The target is a cold shock domain-containing protein from Bdellovibrionales bacterium.

Target sequence: MALGRVKCFYSQQGYGFIEQNDGRPVYFHYTAWSEGGIPDRSIEGVDVDFDLLETSRGPEATNIRPLGRSGP

Starting binder sequence: MLDLKKLKSVTEDQMASLMGEYRLNIDDPEVRKQLAELAELAAEKNKKNSRLIELFKDFASVMSYPSEENRKFFKEVMKVVEKKLAQ

Backbone model:
């Protein structure tokens, strides 16, 4: 379980990066986003938790859940 | 393979598309060559577009973490990129 903030999302290409609290970027594909539908660039800046996978191409986020909503 | 020497500049969408493909094939020496050329082109011809350089840096950071070979490669590319940005 890891925490970060969506740094950027390239909606046409379907991927983006999360910046972890230590400043390290983590790649994600949009299919890792847990909410239904395909996200758009409005997810940039949203705080998230996620599962971190170490891959041969670097760290990748899965099961990404947004935390940036106010209230419950 | 695209012929990067014919490009005068690169858009953010082109950069994102190319870098996404390069990530999947980073072990191929030709892919590494093209990645380095794209990064240099972005720094040289698009240096006022900081979004392109940030995208490259994010990819470099992610792909460098698990591999000493990749870390050495991206370290050298970043030296050239930073030198061009300082011009």
């Amino acid at each position: 379980m890891a925490l970060g903030r969506v740094k950027c999302f390239y909606s046409q290409q379907g991927y983006g990066f999360i910046e972890q609290n230590d400043g390290r970027p983590v790649y994600f594909h949009y299919t890792a986003w847990s909410e239904g539908g395909i996200p758009d660039r409005s997810i940039e800046g949203v705080d998230v938790d996620f599962d971190l996978l170490e891959t041969s191409r670097g760290p990748e986020a899965t099961n990404i859940r947004p935390l940036g909503r106010s209230g419950p | 393979m695209l012929d990067l020497k014919k490009l005068k500049s690169v858009t953010e969408d082109q950069m994102a598309s190319l870098m996404g493909e390069y990530r999947l094939n980073i072990d191929d020496p030709e892919v590494r060559k093209q990645l380095a050329e794209l990064a240099e082109l972005a720094a040289e011809k698009n240096k006022k577009n900081s979004r392109l350089i940030e995208l490259f840096k994010d990819f470099a950071s992610v792909m460098s973490y698990p591999s000493e070979e990749n870390r050495k490669f991206f370290k050298e590319v970043m030296k050239v990129v930073e030198k061009k940005l300082a011009q």

All structures and binding effects here are computed rather than measured.

## Variant 1: Helices 1 and 3

Under E12P/G20W/R23L/F59V, the binder's predicted affinity falls sharply. No reliable pose emerges, so we have only the old contacts to read. Binder E12 lies against target Y10, and F59 against target Y15 and F17. Binder R23 rests on target Y27 and R57 and forms a salt bridge with E60, which leucine cannot do. Proline may also distort helix 1. The starting binder remains the working design.

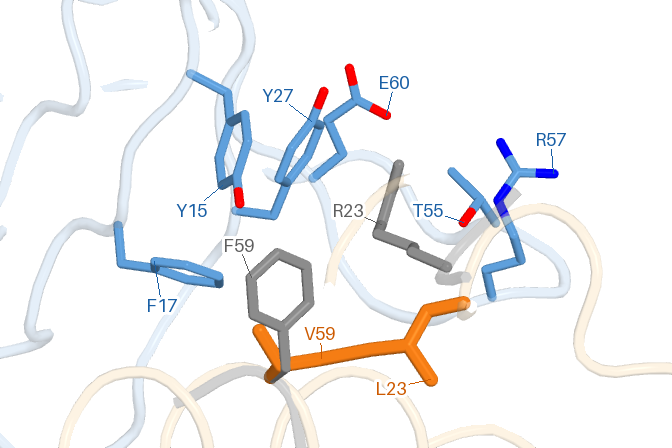
R23L and F59V near target Y15, F17, Y27, R57 and E60, with old side chains gray, new ones orange and target residues blue. Dashes in these pictures mark polar contacts in a single prediction; the description keeps to bonds found in a majority of the models.

## Variant 2: Positions 13, 16, 58 and 65

D13N/A16K/D58K/Y65F is expected to weaken binding greatly. Again the complex cannot be placed with confidence. Binder A16 sits against target Y10 and Q13, perhaps too snugly for lysine, and D58K puts a positive charge where aspartate pairs with target K7. Either could contribute.

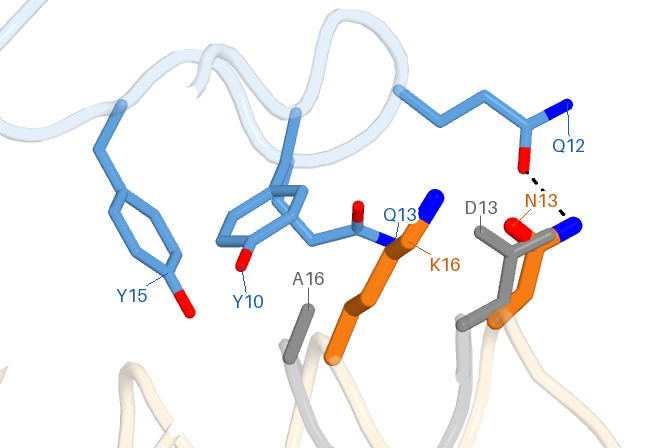
A16K and D13N with target Y10, Q12, Q13 and Y15.

## Variant 3: Small residues in helix 1

The computed verdict on A16I/G20A is much reduced binding. Binder A16 makes a backbone hydrogen bond to target Y15, and G20 just grazes the same tyrosine. Both replacements add bulk, and no dependable pose remains. This face of the helix probably needs a close approach, though we cannot tell which position matters more.

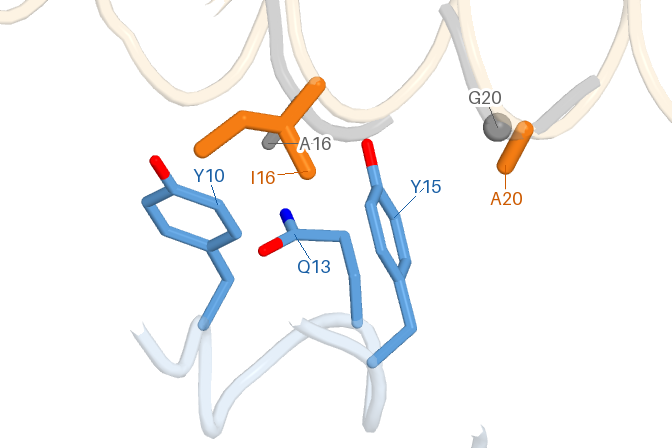
A16I and G20A beside target Y10, Q13 and Y15.

## Variant 4: Positions 19 and 55

Against the target, M19L/L55G is predicted to perform on par with the working design. Binder residue 19 skims target Y15 either way. Glycine gives up most of L55's packing on target Y10 and F17, and binder S17 and F59 lose their contacts with target Q13 and Y15, respectively. Binder M63 reaches target R57, perhaps compensating. L55 looks dispensable, but neither replacement is kept.

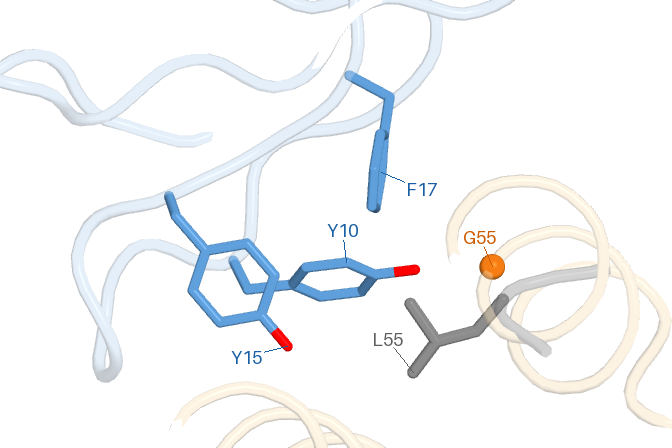
L55G with target Y10, Y15 and F17.

## Variant 5: Two acidic residues

Our calculations indicate that E12K/D13N disfavors complex formation. Binder N13 hydrogen-bonds to target Q12, replacing D13's backbone bond to target Q13, while K12 loses the glutamate's contact with target Y10. The pair also makes this end of the helix more positive, which may sit poorly with target R41.

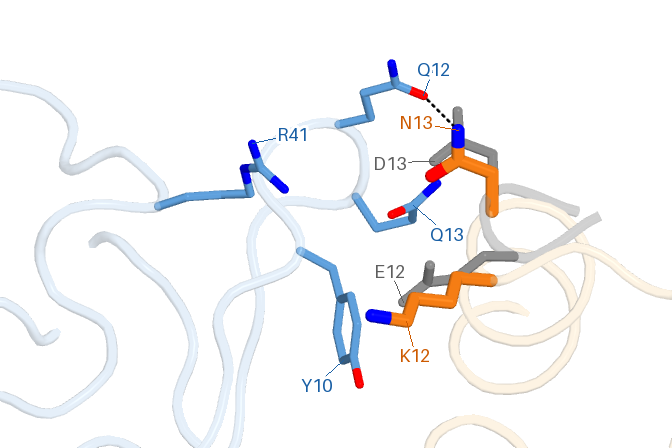
D13N and E12K with target Y10, Q12, Q13 and R41.

## Variant 6: Positions 24, 52, 55 and 58

Under L24D/L52I/L55G/D58L, predicted affinity rises. Binder L58 gives up the salt bridge to target K7 but still lies against K7, F17 and P25, a largely nonpolar surface that should suit leucine. Binder D24 and G55 make only glancing contacts, and I52 has no steady partner.

Nearby, binder E12 gains a salt bridge to target R41, R51 settles against that arginine, and M19 meets target Y10. Losing the L55 side chain might allow this adjustment, although variant 4 did not gain these contacts. All four replacements enter the working design and share the credit.

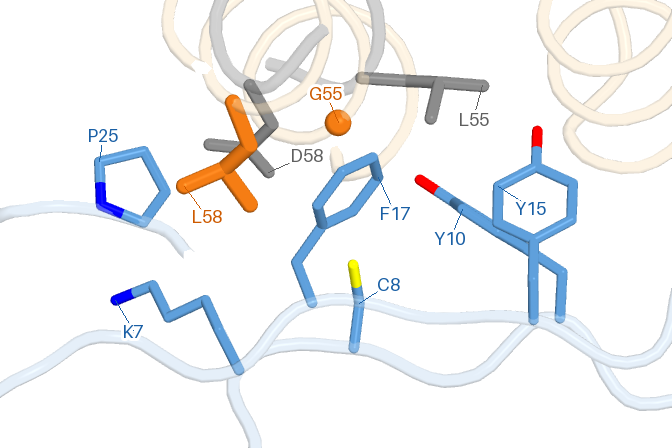
D58L and L55G with target K7, Y10, F17 and P25.

## Variant 7: Two arginines

R23I/R51K is expected to weaken binding severely. There is no trustworthy pose. In the working design, binder R23 lies along target Y27 and R57 and pairs with E60, while binder R51 rests on target R41 and pairs with E44. Isoleucine has neither arginine's reach nor its charge, whereas lysine keeps the charge. That makes R23I the likelier cause, though it is not tested alone.

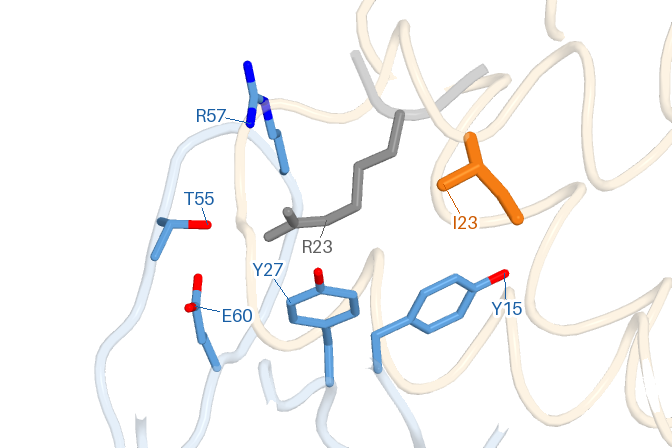
R23I, overlaid on the earlier pose, with target Y27, R57 and E60.

## Variant 8: The end of helix 3

The predicted verdict on Y65D/P66A is improved binding. Binder Y65 packs against target R24 and P59; aspartate keeps the P59 contact and forms a salt bridge with R24. Binder A66 touches only target R57, where proline covered S56 through G58, but alanine may suit the helix better. Binder I26 also reaches target R57, and V62 trades target G58 for P59. Both replacements are carried forward.

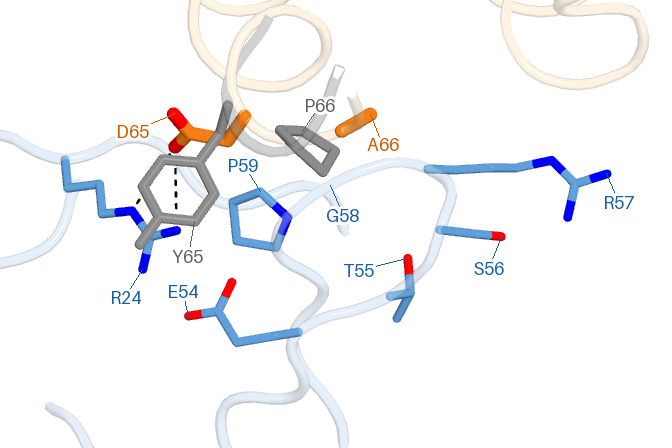
P66A and Y65D with target R24, S56, R57, G58 and P59.

## Variant 9: Two amides

Against the target, E12N/F59Q is modelled to perform worse than the working design. Binder N12, shorter and uncharged, loses both target Y10 and the R41 salt bridge. Binder Q59 still meets target F17, but an amide is probably a poorer partner for that ring than phenylalanine. Binder M19 and I26 also let go of target Y10 and R57, respectively.

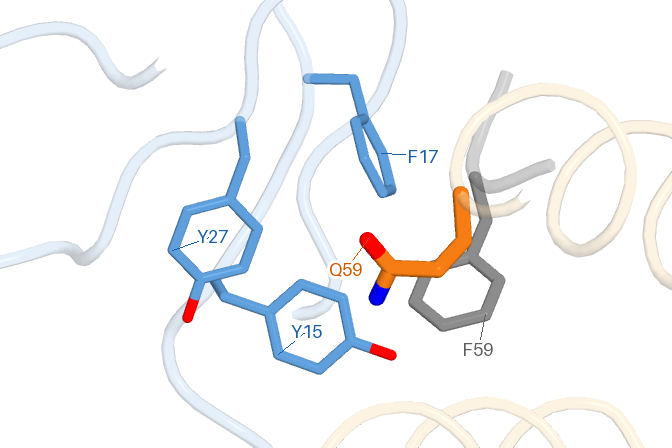
F59Q beside target Y15, F17 and Y27.

## Variant 10: Positions 62 and 65

Our calculations indicate that V62L/D65Y is roughly neutral toward complex formation. Binder L62 leaves target F17 and picks up Y27 and G58. Binder Y65 returns to packing on target R24 without a salt bridge, and binder R23 loses a backbone hydrogen bond to target R57. Gains and losses may cancel, or the charge at 65 may matter less than variant 8 suggests. The working design stays.

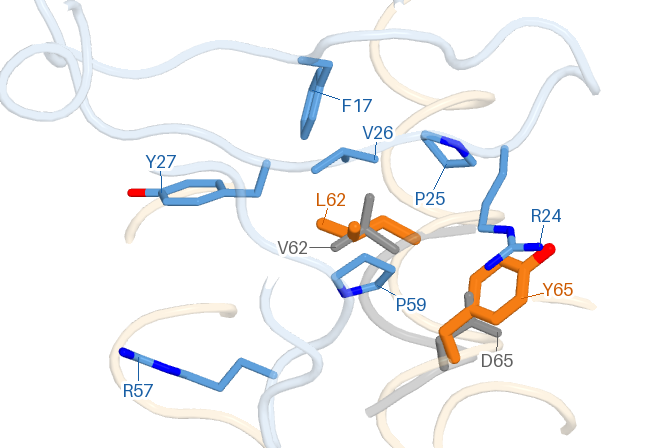
V62L and D65Y with target F17, R24, P25, Y27 and P59.

## Variant 11: Shorter side chains

Under F59A/A66G, computed affinity moves downward. Binder A59 still touches target F17, but a methyl group offers much less surface than a ring. Binder G66 only brushes the target's T55–G58 loop, where alanine rested on R57. Thinner packing and a more flexible helix are both plausible costs.

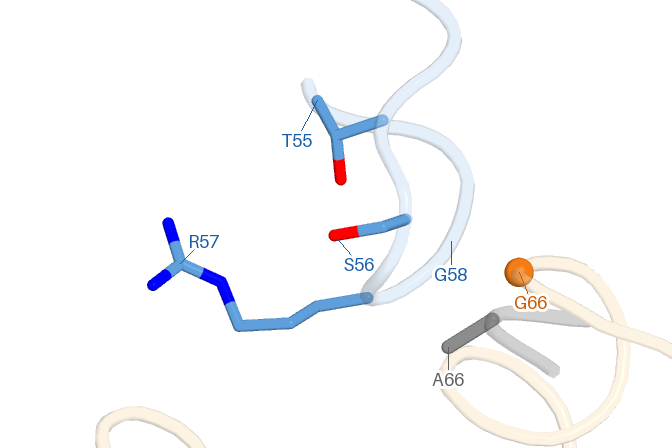
A66G beside target T55, S56, R57 and G58.

## Variant 12: Positions 12, 17, 58 and 59

E12A/S17E/L58F/F59Y is expected to weaken binding. Binder A12 loses the salt bridge to target R41 and nearly all contact with Y10, while binder residue 17 stays marginal. Binder F58 extends to target E19, Y59 keeps target F17, and D24 gains a salt bridge to target R57, evidently without making up the loss. Removal of E12 is the feature shared with variants 1, 5 and 9.

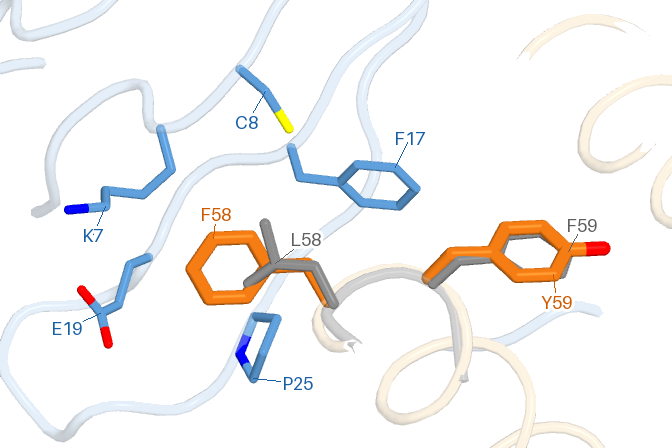
L58F and F59Y with target K7, F17, E19 and P25.

## Variant 13: Positions 13 and 62

The computed verdict on D13T/V62W is reduced binding. Binder T13 hydrogen-bonds to target Q12. Binder W62 spreads onto target Y27, R57 and G58 and hydrogen-bonds to the backbone of P59. However, binder R23 loses both its salt bridge to target E60 and its backbone bond to R57. The indole probably intrudes on the arginine's site, costing more than it adds.

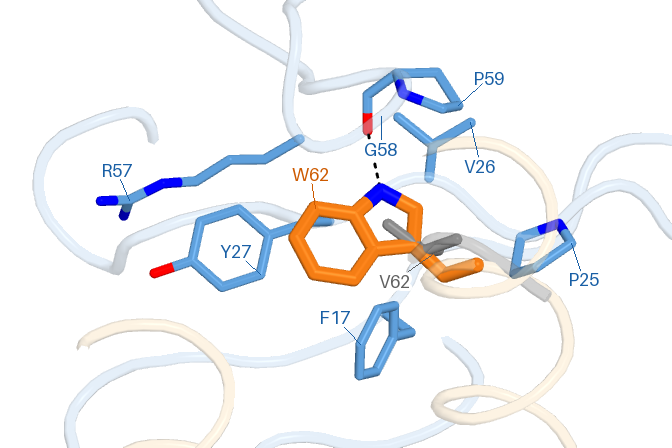
V62W with target F17, P25, Y27, R57 and P59.

## Variant 14: Charges in helix 3

Against the target, L58D/A66K is predicted to perform far worse than the working design. Binder D58 recovers its salt bridge with target K7, and K66 hydrogen-bonds to the backbone of target R57. Yet binder V62 loses target V26 and P59, and I26 loses R57. A carboxylate against target F17 and P25 may be costly to desolvate, and lysine brings like charge close to target R57. Together with variant 6, this suggests that 58 prefers leucine, though neither isolates it.

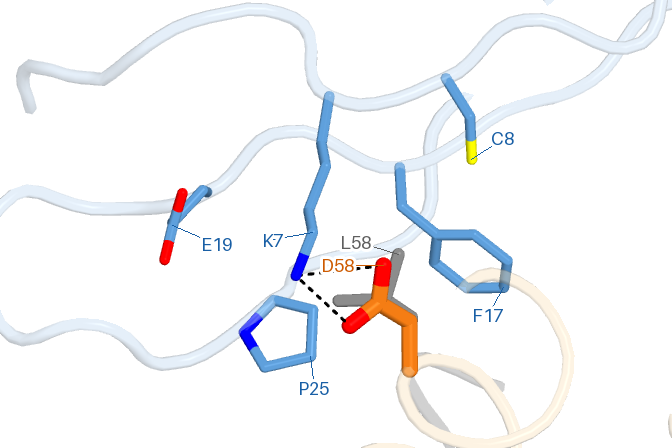
L58D with target K7, F17, E19 and P25.

## Variant 15: Larger side chains

Our calculations indicate that A16L/G20K/L58F/V62M strongly disfavors complex formation. No convincing pose is found. Binder F58 was accommodated in variant 12, as were larger residues at 62 in variants 10 and 13. Suspicion therefore falls on binder positions 16 and 20, where added bulk would crowd target Y10, Q13 and Y15.

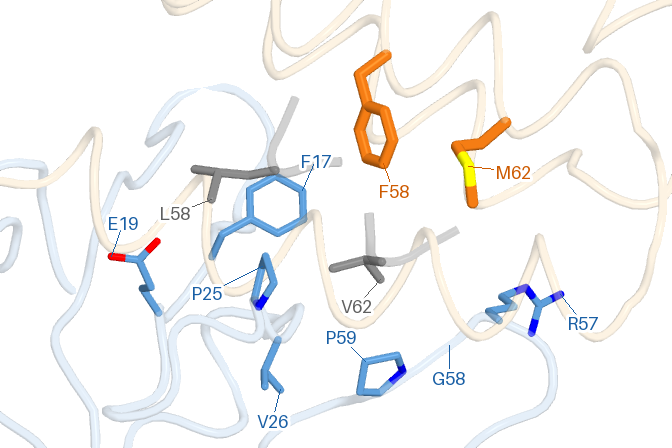
L58F and V62M, overlaid on the earlier pose, with target F17, P25, V26 and P59.

## Variant 16: The N-terminus and helix 4

Under M1Q/E69D, predicted affinity moves upward. Neither binder position has a steady contact with the target before or after, so the contacts do not explain the gain. Both replacements join the working design.

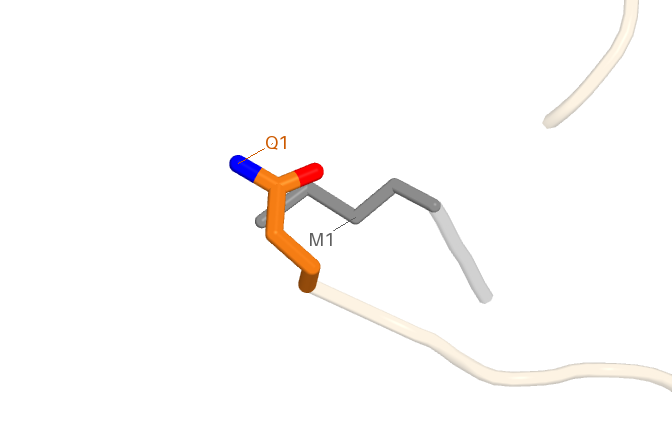
M1Q, with the old binder overlaid on the new pose and no target residue close enough to draw.

## Variant 17: Positions 65 and 66

D65E/A66V is expected to weaken binding greatly. The pose becomes unreliable, despite the modest chemistry. Glutamate keeps the charge with which binder D65 engages target R24, but changes its reach. Branched valine may fit the helix, or the space beside target R57, less well than alanine. Since tyrosine is tolerated at 65, size alone is an unlikely explanation there.

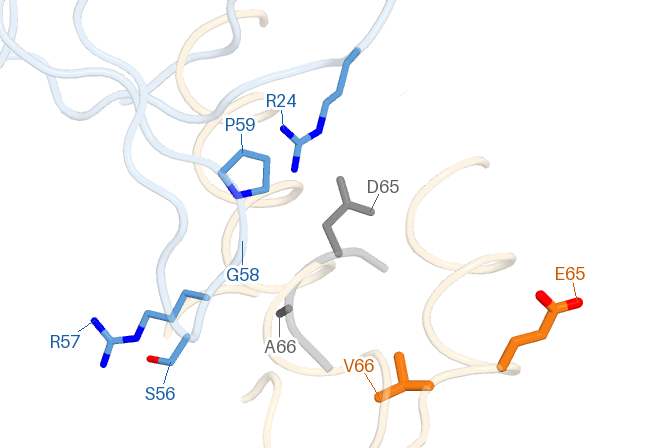
D65E and A66V, overlaid on the earlier pose, with target R24, R57 and P59.

## The resulting design

The best design is variant 16, carrying M1Q/L24D/L52I/L55G/D58L/Y65D/P66A/E69D. It is predicted to bind far better than the starting binder, with a confidently modelled interface.

Final binder sequence: QLDLKKLKSVTEDQMASLMGEYRDNIDDPEVRKQLAELAELAAEKNKKNSRIIEGFKLFASVMSDASEDNRKFFKEVMKVVEKKLAQ

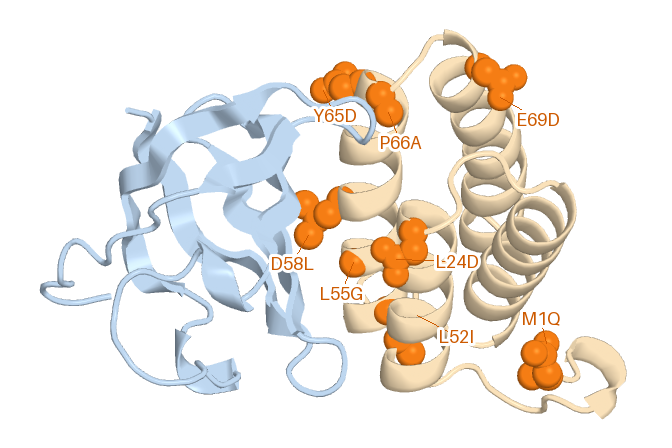
The final complex, with the target pale blue, the binder pale orange and side chains that differ from the start as orange spheres.

## What the target wants

Since the replacements all come in groups, these preferences are inferences. On binder helix 1, the predictions favor small residues, A16 and G20, close to target Y15. These are flanked by E12, which meets target Y10 and R41, and R23, which spans target Y27, R57 and E60.

On helix 3, they favor nonpolar L58, F59 and V62 over the patch formed by target F17, P25 and V26. Charged partners lie at its edges: binder R51 with target E44, and binder D65 with target R24. Binder position 55 can do without a side chain, 66 does best as alanine, and leucine at 62 with tyrosine at 65 is a comparable alternative.

The predictions argue against bulk at binder positions 16 and 20, removing E12 or R23, putting a charge at 58, and shrinking F59 or making it polar. They also discourage a side chain at 62 large enough to disturb R23, even when it makes new contacts of its own.